Substitutions in a minibinder against an SCP domain-containing protein

The starting design was a 92-residue, three-helix minibinder, modelled against an SCP domain-containing protein from Verrucomicrobiota. All structures and binding changes here were computed, not measured.

Target sequence: MKTQWVFILAISIWLTGCDNSPYVHTFGETSAERVAVMTDIIKKRISLPGSILDAECIEEQYGDGRFGPSDFTFFAKLVVEKADFATWKSSVGKRISNWDYKSPKKASLSWWSTKEQTNQLEMYSPKPMFGRSNGWVGFAADGQTIYILTFTM

Starting binder sequence: GYPGYTEEKRERLRELLRRLKELYYRYRRYTRENGEDDLDDKAVEAYERAFERDEREIERGLPDEDYYALKYWLEYYIKKYENFFYIAALQQ

Co-folded model of the target and the binder:
Amino acid sequence: MKTQWVFILAISIWLTGCDNSPYVHTFGETSAERVAVMTDIIKKRISLPGSILDAECIEEQYGDGRFGPSDFTFFAKLVVEKADFATWKSSVGKRISNWDYKSPKKASLSWWSTKEQTNQLEMYSPKPMFGRSNGWVGFAADGQTIYILTFTM
Amino acid sequence: GYPGYTEEKRERLRELLRRLKELYYRYRRYTRENGEDDLDDKAVEAYERAFERDEREIERGLPDEDYYALKYWLEYYIKKYENFFYIAALQQ
């Protein structure tokens, strides 16, 4: 009995002490603020292909920012003009066929693409916009919605 | 200084940090050589800032809670890079 209680406590403490849940960062409280954030991010590397009408974005950080390095997973949804959609496509990387679905590990996002919806997207490399090939930029059949997933290693 | 922060603990953290740096820069080289240059300033900045900070804390000393936290995150990223290279080797 004594050994069992100590073992249970040790396991519980050990498991909770190894928390790998990410920290969630939000950007902008209004659509206009989030549009400005996405505009700034994209303009670091390319000319903005067209106006962004609406934006959602969040970032999940693995690592506590105090000890050791951190990694980041970025989720975004853009709504753009139908007339600009083809220009947005021409401003991303190569069409890709080898990609993985990811959803936030901690954040609960009503606006993120489901696995089924993601399977219907036209997928392109995020490299021109974000400087890395990790992730994808997915173009929806509605001719206006663009989903973005990027992550560090 | 902190009671319990021994030279053995300091040397252990030095070894872990040196190993993580080696793996990180090997990863940077690997991605560049394979046309996957990671230009994400946020990630690069996070690693460089962490290395500088962690070197300072290792030499200055850490209370037990912080020693185990730093050890945990260094080991976490070491395993992550080791797994990357293990899988890359299987794919040739």

The binder's second and third helices gathered around the target loop running from G65 to S70. Binder residues Y77 and K80 met target D71 on the adjoining strand, while binder Y27, K80, Y81 and F84 surrounded the target's last residue, M153. Each variant was compared with its parent sequence, the best design up to that point.

R53A removed a second-helix arginine that lay against target R66 and F67 and hydrogen-bonded to the backbone of target G65, R66 and G68. What R53A did, basically, was leave predicted binding as it was. The alanine made no lasting contact and the binder shifted, suggesting that those bonds were dispensable. R53 was retained.

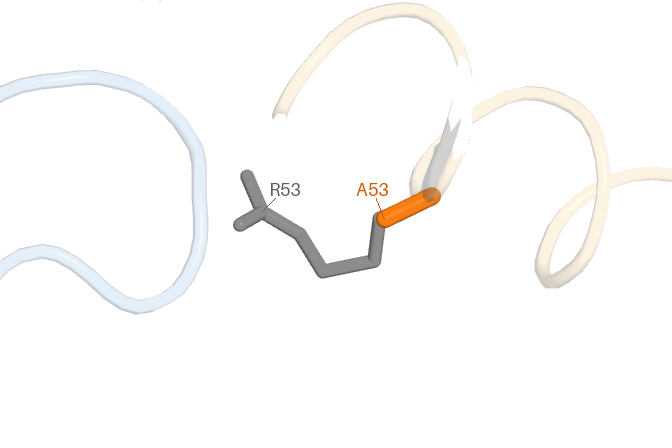
R53A, with the parent overlaid on the new pose, the old side chain gray and the new one orange; target residues, blue in close-ups, are too distant to appear here. These views use one predicted model apiece and draw its polar contacts as dashes; only those that persist from model to model count as bonds in the text.

Y27L replaced a first-helix tyrosine that rested on target M153. For this variant, predicted binding deteriorated sharply, and it was set aside. The binder could not be placed reliably, so any need for the tyrosine's ring or reach remained an inference.

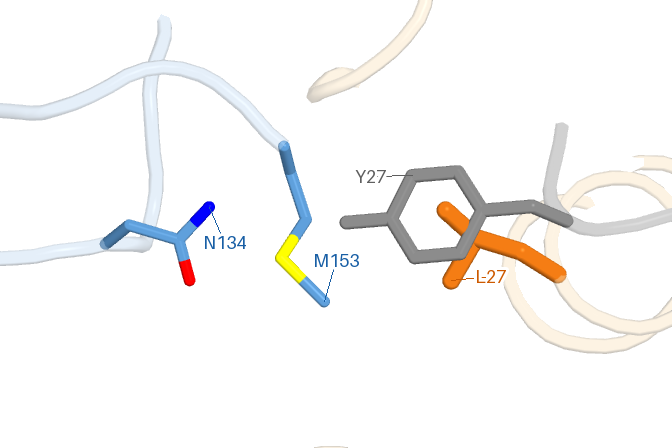
Y27L, with target N134 and M153.

K80L changed a third-helix lysine that formed a salt bridge with target D71, touched target M153 and hydrogen-bonded to its backbone. Per the calculation, K80L appeared to compromise binding, so the lysine stayed. No dependable pose emerged, but leucine can make neither polar interaction, a plausible cause.

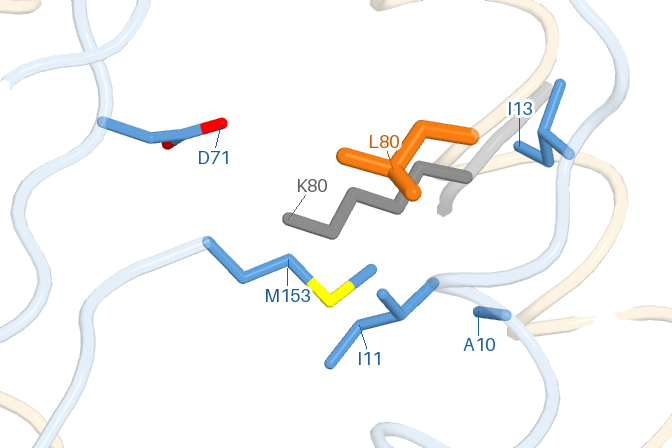
K80L, with target A10, I11, I13, D71 and M153.

D41Y exchanged a second-helix aspartate that only grazed target R45. The substitution was predicted to be binding-neutral and was not kept. The tyrosine found no consistent partner, as might be expected at the edge of an interface.

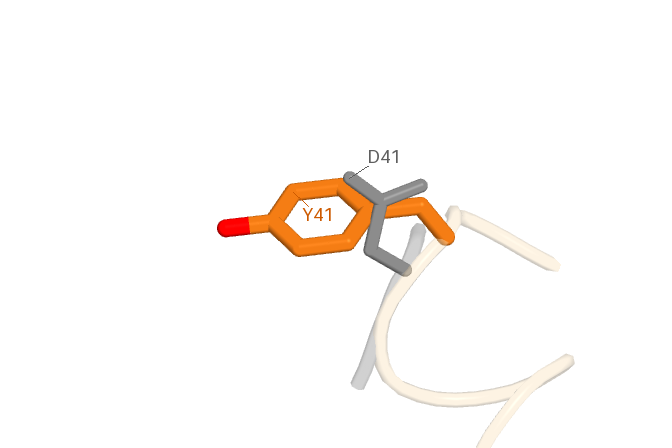
D41Y, with the parent overlaid on the new pose and no target residue near enough to draw.

D40S altered a binder loop aspartate that paired with target R132. Its basic effect was to reduce predicted binding, and it was dropped. Serine merely brushed target R132 and T152, so the lost charge pair probably mattered in this pose.

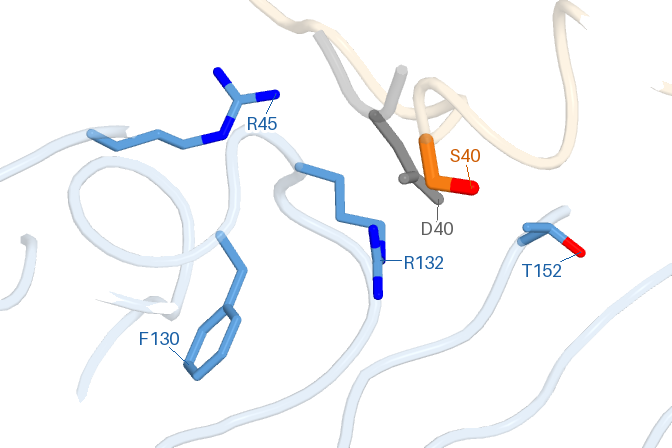
D40S, with target R45, F130, R132 and T152.

Y77R replaced a third-helix tyrosine that lay across target P69, S70 and D71 and hydrogen-bonded to the backbone of target Y62 and D71. For this variant, predicted binding improved greatly, and it became the parent sequence. The arginine formed a salt bridge with target D71, whose carboxylate probably suited a second positive partner beside binder K80. The binder also shifted, gaining hydrogen bonds from its Y27 to target N134 and from its Y47 to the backbone of target M153, while its D40 and K42 lost their salt bridges. Some of the benefit may have come from this repositioning.

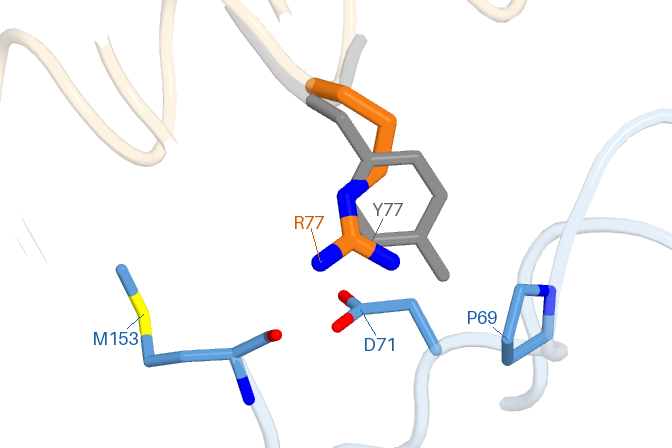
Y77R, with the parent overlaid on the new pose, beside target P69, D71 and M153.

D66I removed a third-helix aspartate that leaned on target R66 in a salt bridge. Per the model, D66I appeared to be neutral, and it was not carried forward. The isoleucine settled against target F67, perhaps trading an ionic contact for a hydrophobic one of similar worth.

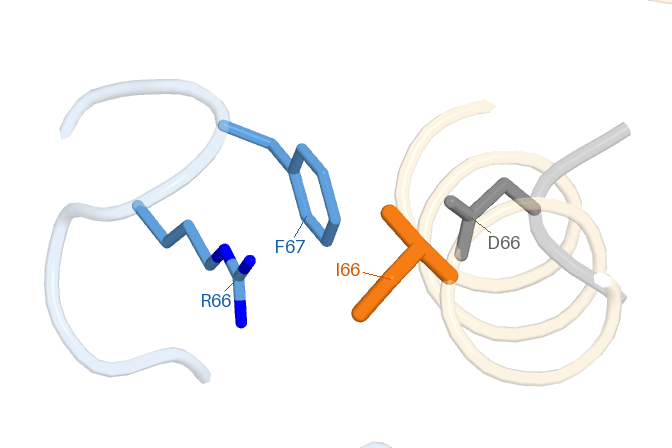
D66I, with target R66 and F67.

Y27G stripped away the tyrosine side chain, which now both touched target M153 and hydrogen-bonded to target N134. This was a large loss for predicted binding, so Y27 stayed. Glycine held no stable contact, and binder I87 parted from target D100. Since leucine had also fared badly, the position seemed to need the long aromatic side chain, possibly with its hydroxyl. Glycine may also have loosened the helix.

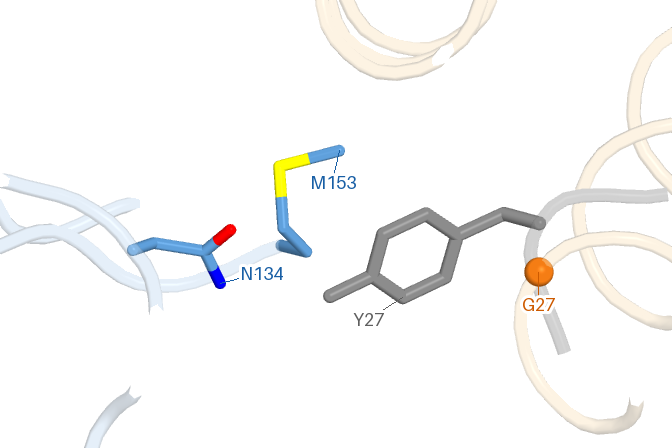
Y27G, with target N134 and M153.

W73R replaced a third-helix tryptophan that covered target Y62, G63, F67, G68 and P69 and hydrogen-bonded to the backbone of target F67. What it did, in essence, was leave computed binding unchanged, and the parent sequence stood. The arginine touched target G63, bonded to the backbone of target P69 and paired with target D71. These polar contacts may have offset the loss of the broad ring.

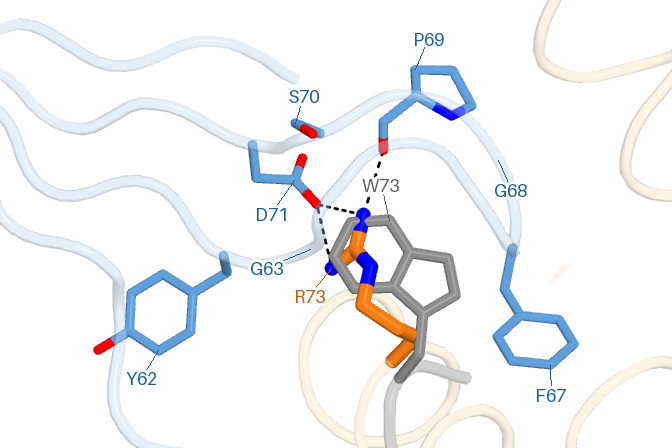
W73R, with target Y62, G63 and F67 through D71.

Q91L changed a glutamine near the end of the third helix that sat against target N98. For this variant, binding was expected to deteriorate, and it was discarded. Leucine kept no regular contact with the target, suggesting that a polar amide better suited the neighboring asparagine.

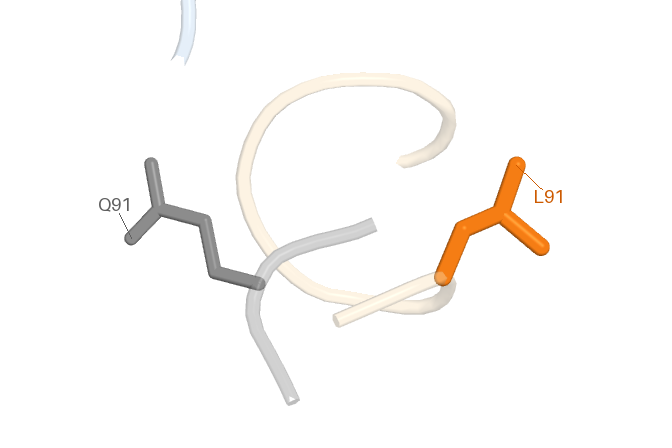
Q91L, with the parent overlaid on the new pose and no target residue within drawing range.

K80E reversed the charge of the lysine, which now touched target D71, F151 and M153, paired with that aspartate and hydrogen-bonded to the backbone of target T152. Per the prediction, K80E appeared to compromise binding severely, and it was not adopted. The glutamate paired with target K102 instead, while binder D38 and Y47 lost hydrogen bonds. Repulsion from target D71 probably compounded the loss of the original salt bridge.

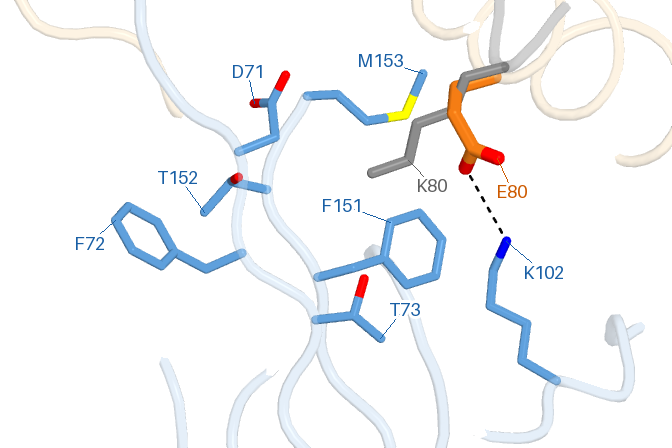
K80E, with target D71, F72, T73, K102 and F151 through M153.

E57M exchanged a second-helix glutamate that formed a salt bridge with target R66. It was a gain for predicted binding and joined Y77R in the parent sequence. Methionine lay against target F67, where a flexible nonpolar chain could plausibly cover the ring, while binder D66 still paired with target R66. New contacts from binder N34 and E36 to target K127, and from binder E36 to target R132, may also have helped.

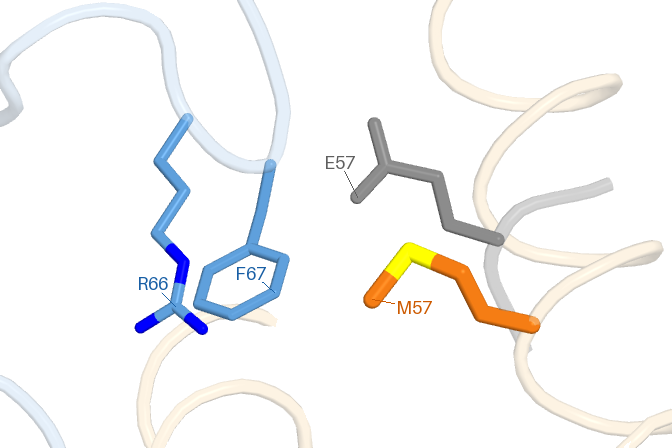
E57M, with target R66 and F67.

Y81R replaced a third-helix tyrosine that bordered target M153. What Y81R did was reduce modelled binding, so the tyrosine was kept. Arginine still reached target M153, but binder N34 and E36 lost their hold on target K127. An aromatic ring may suit methionine better, although the local contacts did not clearly explain the result.

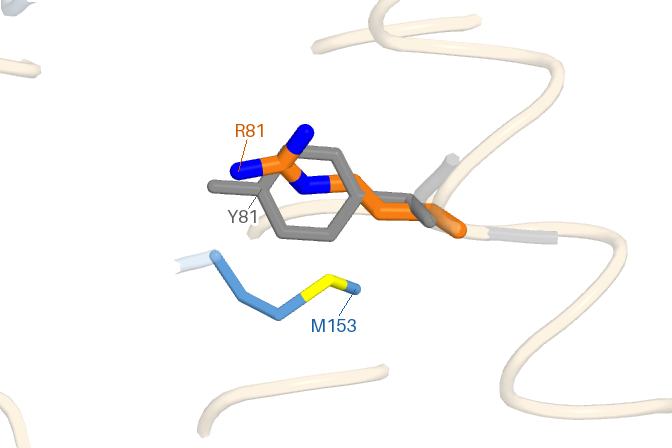
Y81R, with target M153.

W73L shortened the tryptophan, which in this parent sequence rested on target F67 and G68. For the W73L variant, predicted binding deteriorated, and W73 remained. Leucine met target Y62 and G63 instead, the pose moved, and binder Y27 lost its hydrogen bond to target N134. Leucine offered neither tryptophan's breadth nor arginine's polar contacts, which may explain why it was less well tolerated.

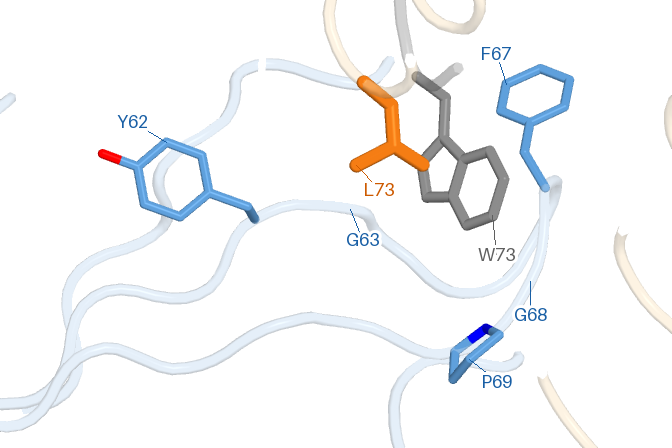
W73L, with target Y62, G63, F67, G68 and P69.

K80W put an indole ring in place of the lysine that sat among target D71, F151 and M153, bonded to that aspartate and to the backbone of target T152. It was a large loss for computed binding and was rejected. The model gave no trustworthy pose. Taken with leucine and glutamate, the result suggested that this site needed a slender, positively charged side chain.

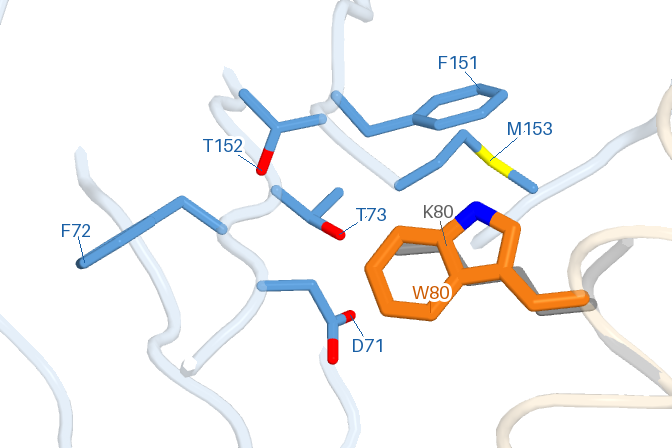
K80W, overlaid on the parent's pose, with target D71, F72, T73 and F151 through M153.

The best design overall was E57M+Y77R. It was predicted to bind far better than the starting design, and its interface was modelled with confidence.

Final binder sequence: GYPGYTEEKRERLRELLRRLKELYYRYRRYTRENGEDDLDDKAVEAYERAFERDERMIERGLPDEDYYALKYWLEYRIKKYENFFYIAALQQ

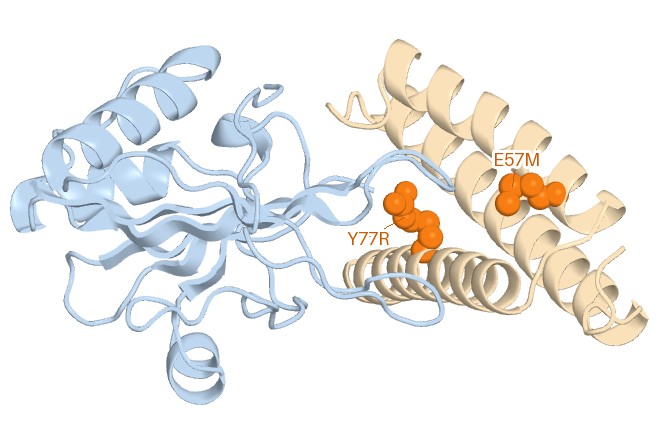
The whole final complex, with the target pale blue, the binder pale orange and the side chains introduced by E57M+Y77R as orange spheres.

The predictions favored a binder that meets target D71 with positive charge, from arginine at position 77 and lysine at 80. They also favored tyrosines at binder positions 27 and 81 around target M153, with Y27 reaching target N134 as well. Target F67 was best served by nonpolar cover from binder M57, alongside A69, L70 and W73, although arginine was tolerated at 73. Toward the margins, glutamine was preferred to leucine at binder position 91, and aspartate to serine at 40, at least in the starting pose. Binder positions 41, 53 and 66 each accepted the one substitution tried.

The predictions argued most strongly against an acidic or bulky aromatic residue at binder position 80 and against shrinking Y27 to leucine or glycine. Leucine at 73 or 80 and arginine at 81 were also disfavored.